Interviewer: The target is CTP synthetase from Halobacteriaceae: MHALVVGGAGTDIADALEAEGVDVTRLEGVVSGDRLEDAGVADADLLVVADSNEATAVPVAHEHNPDIRTVAYTGDGVPEFIKGVLDLTVDPALLDATAVAEELAA

The starting minibinder is: NHFSPLVKEFLARLREFLLEEGLAKSEKEADEIVDKAAELATPKDLKLFEYLVKNDNIDGMKALMKDAGEYVINQ

Predicted starting complex, target first:
Amino acid sequence: MHALVVGGAGTDIADALEAEGVDVTRLEGVVSGDRLEDAGVADADLLVVADSNEATAVPVAHEHNPDIRTVAYTGDGVPEFIKGVLDLTVDPALLDATAVAEELAA
Amino acid sequence: NHFSPLVKEFLARLREFLLEEGLAKSEKEADEIVDKAAELATPKDLKLFEYLVKNDNIDGMKALMKDAGEYVINQ
């Protein structure tokens, strides 16, 4: 399983996914389509967005890989216009990174 | 109106995008879609609009403009 984790706040979820044996690519800063392609989005299984500022990584990733599973793991919420294109939204206050990573890796 | 200059820039680009991509069939329809998007946008959407314009994230802006246009049209 290959996962992309977007956002500097994603350290905990990225570490938890690696502990589950997931191959994780971490992206910080402004995420463009070129950066997603360089990170391997075309054949990735999972995209986790941990920073609402980079939430457009979700629809951009779908343009490159329509089958990618998309998850928001943000404490600051999700923009309304992005909610409909996410497969799962998880509040870190309700489910910690270890529990979320176990579910996503299953 | 109380939108920041960055939000206004995003909405102007959304209007152009809707016409260029054929999501709006007239300037009137584009104006109606933009007005409705501005009404439906939450504070998180507005912050994202500003971030995208400020950082000139073209891929993110186009993807969001497509999603926002389709979201509004389906309301």
């Amino acid at each position: 399983m290959h996962a992309l984790v977007v956002g500097g706040a994603g350290t905990d979820i990225a570490d938890a996914l690696e502990a589950e044996g997931v191959d994780v690519t971490r992206l910080e800063g402004v995420v463009s389509g070129d950066r997603l392609e360089d990170a391997g989005v075309a054949d990735a299984d999972l995209l986790v967005v941990a920073d609402s500022n980079e939430a457009t990584a979700v629809p951009v990733a779908h343009e490159h890989n329509p089958d990618i599973r998309t998850v928001a793991y943000t404490g600051d919420g999700v923009p309304e216009f992005i909610k409909g294109v996410l497969d799962l939204t998880v509040d870190p206050a309700l489910l910690d990174a270890t529990a979320v990573a176990e579910e996503l890796a299953a | 109106n109380h939108f920041s200059p960055l939000v206004k820039e995003f909405l102007a680009r959304l209007r152009e995008f809707l016409l260029e991509e054929g999501l709006a069939k007239s300037e009137k329809e584009a104006d109606e879609i933009v007005d409705k998007a501005a009404e439906l946008a939450t504070p998180k959407d507005l912050k994202l609009f500003e971030y995208l314009v400020k950082n000139d994230n073209i891929d993110g802006m186009k993807a969001l403009m497509k999603d926002a246009g389709e979201y509004v049209i389906n309301q």

Designer: All structures and binding outcomes here are computed predictions, so experiments might show something different.

Interviewer: The binder's Asp45, in helix 3, rests against target Pro79, Glu80 and Phe81 and hydrogen-bonds to the backbone of the latter two. Does Asp45→Met weaken or strengthen the grip?

Designer: It greatly weakens the predicted grip. Methionine touches only Phe81, and the binder's Leu40 and Phe49 lose that ring, although Leu64 gains it. Losing the carboxylate that accepts the backbone hydrogen bonds is the likely cause.

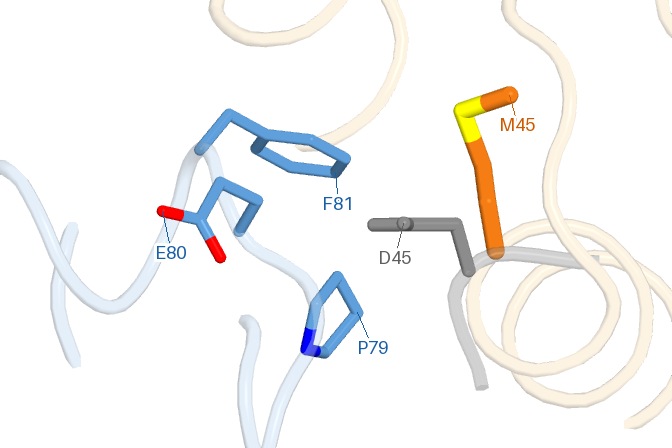
Asp45→Met beside target Pro79, Glu80 and Phe81, with the old side chain gray, the new one orange and target residues blue. Dashes in these pictures mark polar contacts in a single prediction; the text counts only contacts that most of the models share.

Interviewer: Would Asp45→Trp, replacing the same hydrogen-bonding side chain, bind better or worse than the parent, our best design so far?

Designer: Far worse, by prediction. Tryptophan lies against target Pro79 and Phe81 but makes neither backbone bond. A large nonpolar surface apparently cannot make up for them.

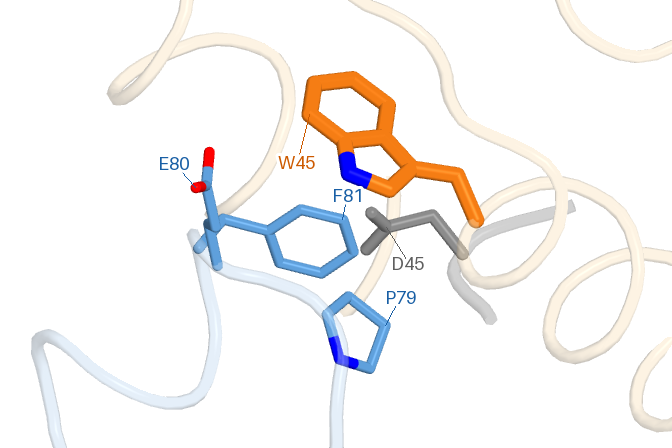
Asp45→Trp with target Pro79, Glu80 and Phe81.

Interviewer: In the binder's helix 4, Tyr71 hydrogen-bonds to target Glu80 and leans on Phe81. What is the expected outcome of Tyr71→Phe?

Designer: Likely comparable to the parent, so tyrosine stays. Phenylalanine keeps the Phe81 contact but has no hydroxyl for Glu80, which suggests that this hydrogen bond contributes little.

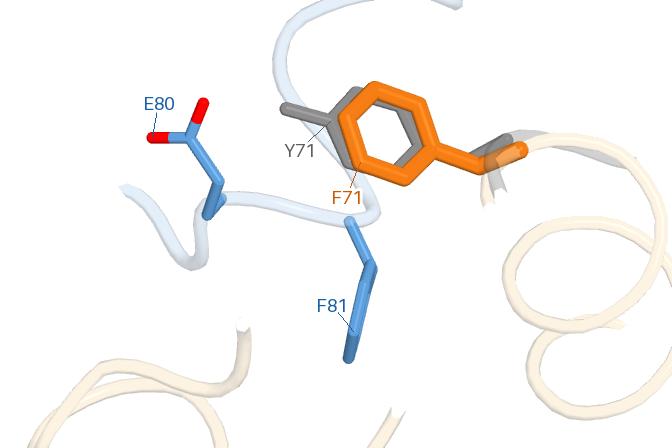
Tyr71→Phe beside target Glu80 and Phe81.

Interviewer: Asp59, also in the binder's helix 4, hydrogen-bonds to the backbone of target Gly33 and touches Val60. Does Asp59→Tyr improve recognition?

Designer: No, predicted recognition worsens sharply. Tyrosine meets Gly33 without the hydrogen bond, the Val60 contact goes, and the binder's Asn57 loses target Val30. Aspartate probably anchors this edge of the interface through that backbone bond.

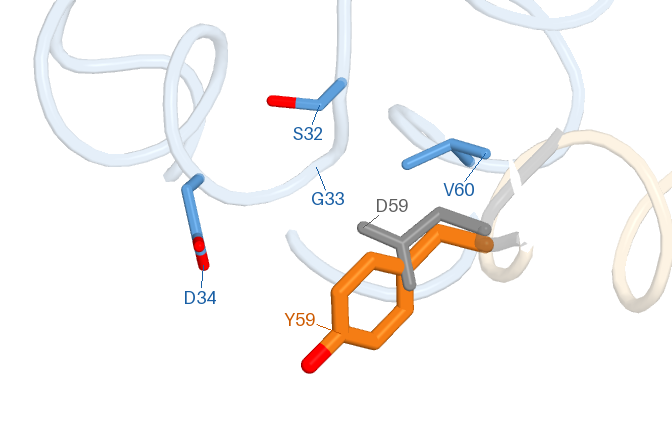
Asp59→Tyr near target Ser32, Gly33, Asp34 and Val60.

Interviewer: The binder's Ala68, in helix 4, touches target Phe81. With Ala68→Ile, is binding tightened or loosened?

Designer: Tightened, by the look of the model, and this candidate becomes the parent. Isoleucine also meets Phe81, and its larger hydrophobic side chain may cover the ring more fully. The gain comes even though the binder's Tyr71 loses its hydrogen bond to target Glu80.

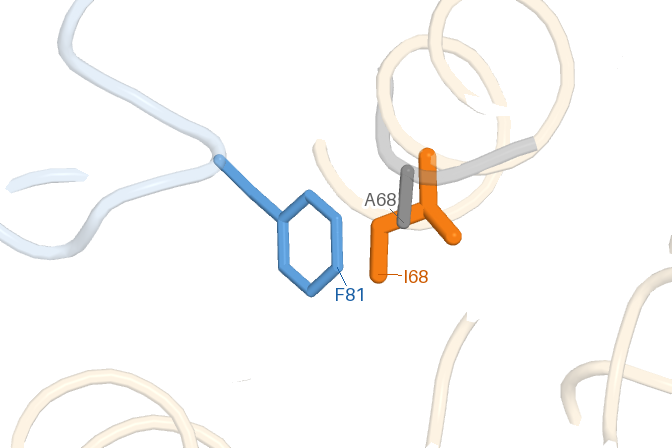
Ala68→Ile beside target Phe81.

Interviewer: Leu64, in the binder's helix 4, nestles against target Thr56 and Ile82. Suppose Leu64→Arg were present. Would this be a poorer binder?

Designer: Yes, a far poorer one is predicted. The model cannot place this candidate reliably, so its contacts are unknown. Presumably a long, charged side chain is costly to bury where leucine fits.

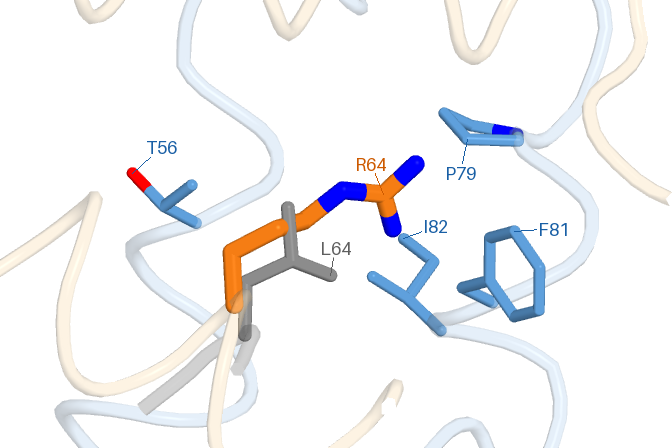
Leu64→Arg with target Thr56, Pro79, Phe81 and Ile82.

Interviewer: The binder's Lys44, in helix 3, hydrogen-bonds to the backbone of target Asp76 and lies along Gly77 and Pro79. Does Lys44→Ala weaken or strengthen the grip?

Designer: Neither, the computed grip is essentially unchanged, and lysine stays. Alanine still touches Gly77 and Pro79 while giving up the Asp76 bond, so not every backbone hydrogen bond seems to matter equally.

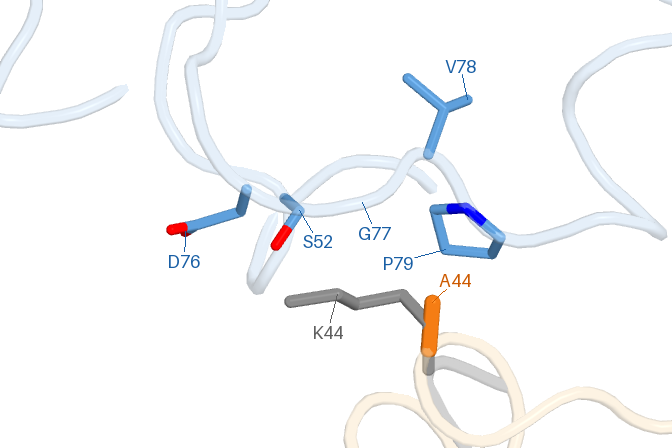
Lys44→Ala near target Ser52 and Asp76 through Pro79.

Interviewer: The parent's Ile68 sits against target Phe81. Would Ile68→Met bind better or worse?

Designer: About the same in the prediction, so isoleucine remains. Methionine keeps the Phe81 contact, suggesting that either a branched or a flexible hydrophobic side chain can cover the ring.

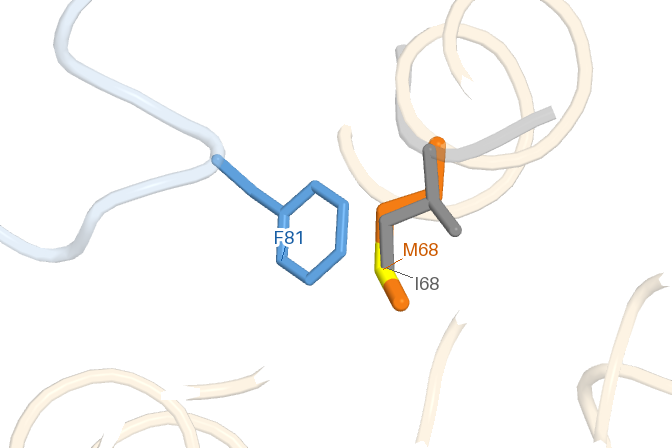
Ile68→Met beside target Phe81.

Interviewer: The binder's Asp45 still touches target Pro79 and bonds to the backbone of Glu80 and Phe81. What should we expect from Asp45→Lys?

Designer: Binding is likely to be severely impaired relative to the parent. No dependable bound arrangement emerges, so I can only infer the reason: lysine reverses the charge and cannot accept hydrogen bonds from backbone NH groups.

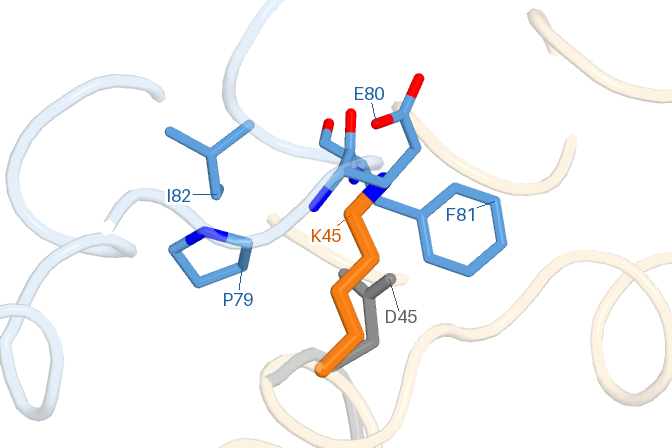
Asp45→Lys laid onto the parent's pose, with target Pro79, Glu80, Phe81 and Ile82.

Interviewer: Asp67, in the binder's helix 4, only grazes target Pro59, Phe81 and Val85. Does Asp67→Val confer improved recognition?

Designer: Yes, modelled recognition improves, and this candidate is the new parent, carrying Val67 alongside Ile68. Valine settles against target Pro59 and Val85. These nonpolar neighbours probably suit a small hydrocarbon group better than a carboxylate, which prefers water or a polar partner.

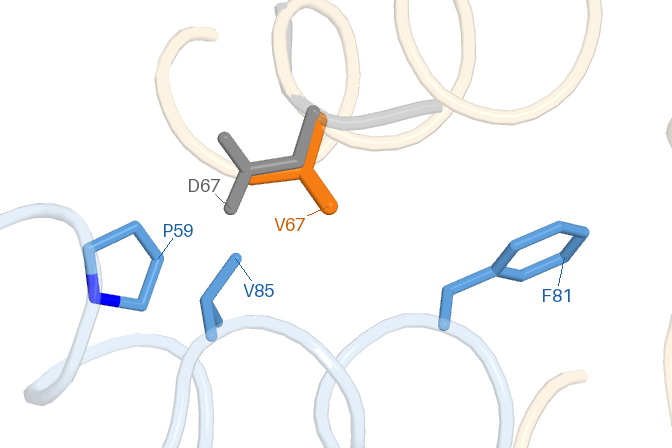
Asp67→Val with target Pro59, Phe81 and Val85.

Interviewer: His2 lies in a binder loop and makes no lasting contact with the target. With His2→Asn, is binding tightened or loosened?

Designer: Seemingly neither, according to the model, and the edit is not kept. Asparagine has no consistent target partner either, which probably explains the indifference.

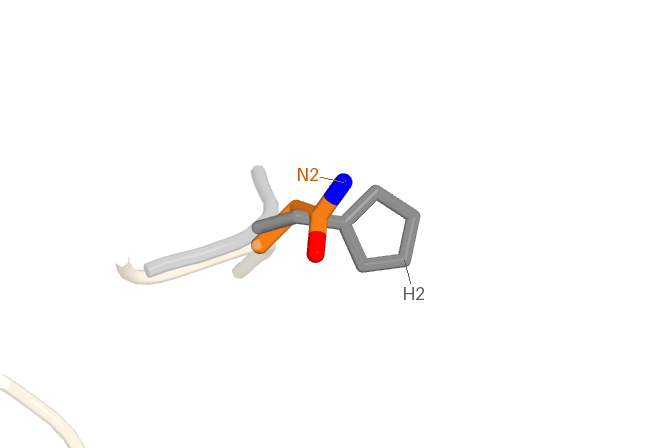
His2→Asn, with no target residue near enough to draw.

Interviewer: The binder's Tyr51, in helix 3, lies against target Asn53 and Glu54 and hydrogen-bonds to Glu54. Would Tyr51→Leu make a poorer binder?

Designer: Yes, a poorer one is expected. Leucine keeps Asn53 but loses Glu54 altogether, and several contacts elsewhere are gained or lost. Tyrosine's reach and hydroxyl seem to suit this polar patch, though this candidate does not separate their contributions.

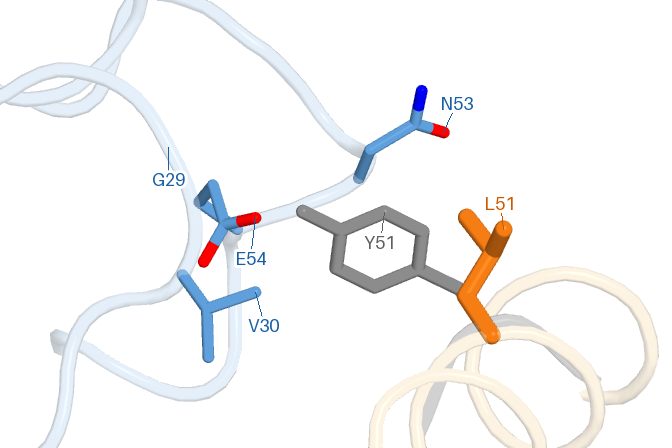
Tyr51→Leu near target Gly29, Val30, Asn53 and Glu54.

Interviewer: Leu40, in the binder's helix 2, touches target Phe81. Does Leu40→Ala weaken or strengthen the hold?

Designer: Neither, the predicted hold is much the same, and leucine stays. Alanine still reaches Phe81, and the binder's neighbouring Ala41 now touches it too. Bulk seems unnecessary on this side of the ring.

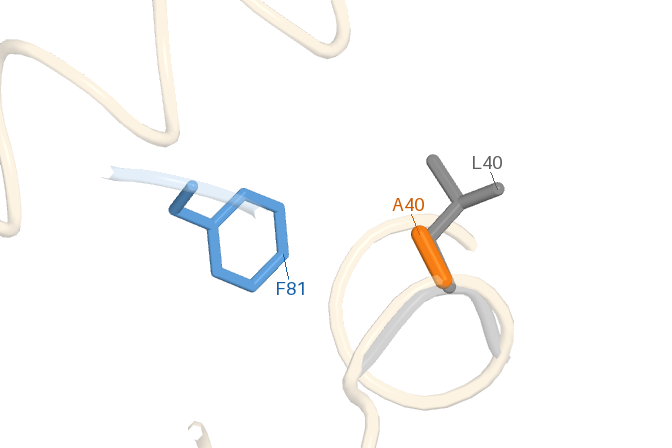
Leu40→Ala beside target Phe81.

Interviewer: Asp45→Ile replaces the binder's hydrogen-bond partner for the backbone of target Glu80 and Phe81. Would that candidate bind better or worse than the parent?

Designer: Far worse, as modelled. Isoleucine contacts target Pro79 and Phe81 without either bond, and the binder's Thr42, Phe49 and Leu52 lose contacts, although others form. As with methionine, tryptophan and lysine, the missing carboxylate is the simplest explanation.

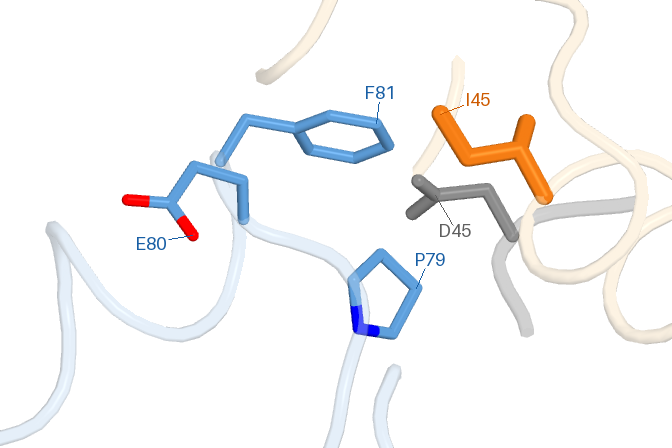
Asp45→Ile with target Pro79, Glu80 and Phe81.

Interviewer: In the current parent, Lys44 touches target Ser52 and Pro79 and bonds to the Asp76 backbone. What is the expected outcome of Lys44→Gln?

Designer: Likely comparable, so the parent stands. Glutamine keeps the Asp76 bond and lies along target Gly77 and Pro79. Together with the alanine result, this suggests that the positive charge is dispensable.

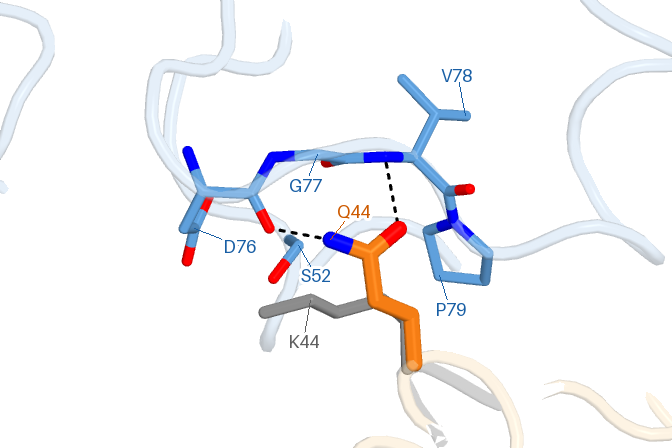
Lys44→Gln near target Ser52 and Asp76 through Pro79.

Interviewer: The binder's Leu48, in helix 3, contacts target Asn53, Thr56 and Pro79. Does Leu48→Val improve recognition?

Designer: No, predicted recognition is essentially unaffected, and leucine is retained. The shorter valine reaches only Pro79. Meanwhile the binder's Lys44 gains a hydrogen bond to target Ser52, a salt bridge with Asp76 and contact with Val78, which may offset the loss.

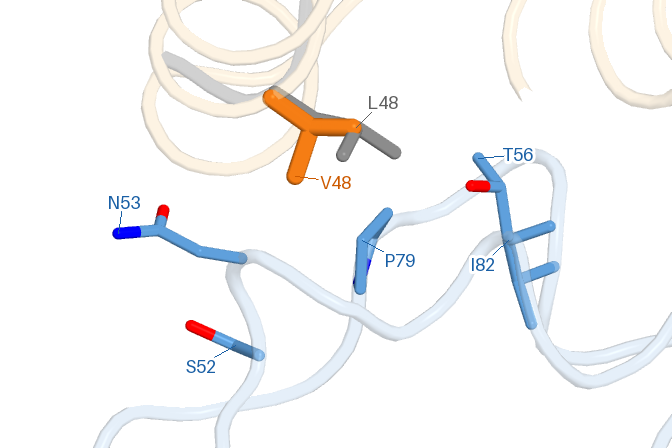
Leu48→Val with target Ser52, Asn53, Thr56, Pro79 and Ile82.

Interviewer: Which candidate ranks best overall?

Designer: The one carrying Ala68→Ile + Asp67→Val. It is predicted to bind far better than the starting design, and its interface is modelled with confidence. Its sequence is: NHFSPLVKEFLARLREFLLEEGLAKSEKEADEIVDKAAELATPKDLKLFEYLVKNDNIDGMKALMKVIGEYVINQ

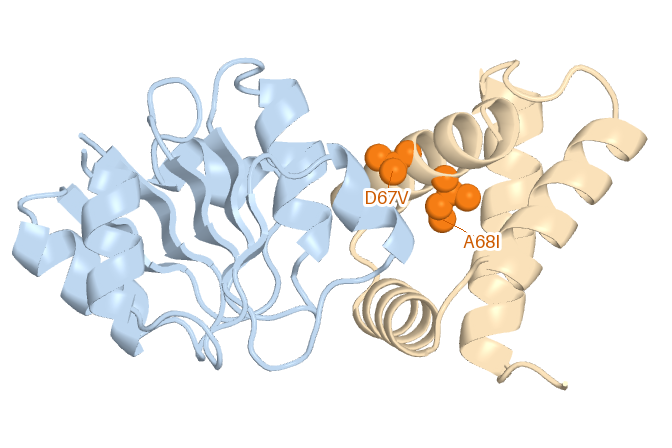
The whole complex, with the target pale blue, the binder pale orange and the side chains from Ala68→Ile + Asp67→Val as orange spheres.

Interviewer: What does this target want from a binder?

Designer: The predictions favor polar anchors around a hydrophobic centre. The binder's Asp45 bonds to the backbone of target Glu80 and Phe81, its Asp59 to the backbone of target Gly33, and its Tyr51 to target Glu54. Along helix 4, they favor nonpolar side chains: Leu64 against target Thr56 and Ile82, valine at binder position 67 against target Pro59 and Val85, and isoleucine or methionine at position 68 against target Phe81.

Binder positions 2, 40, 44, 48 and 71 tolerate the single edits tried, with no predicted gain. The models argue against trading the anchors for hydrophobic bulk, reversing the charge at position 45, or placing arginine at 64 or aspartate at 67. Aspartate appears valuable where the target's backbone offers it hydrogen bonds, and a liability where it faces only nonpolar side chains.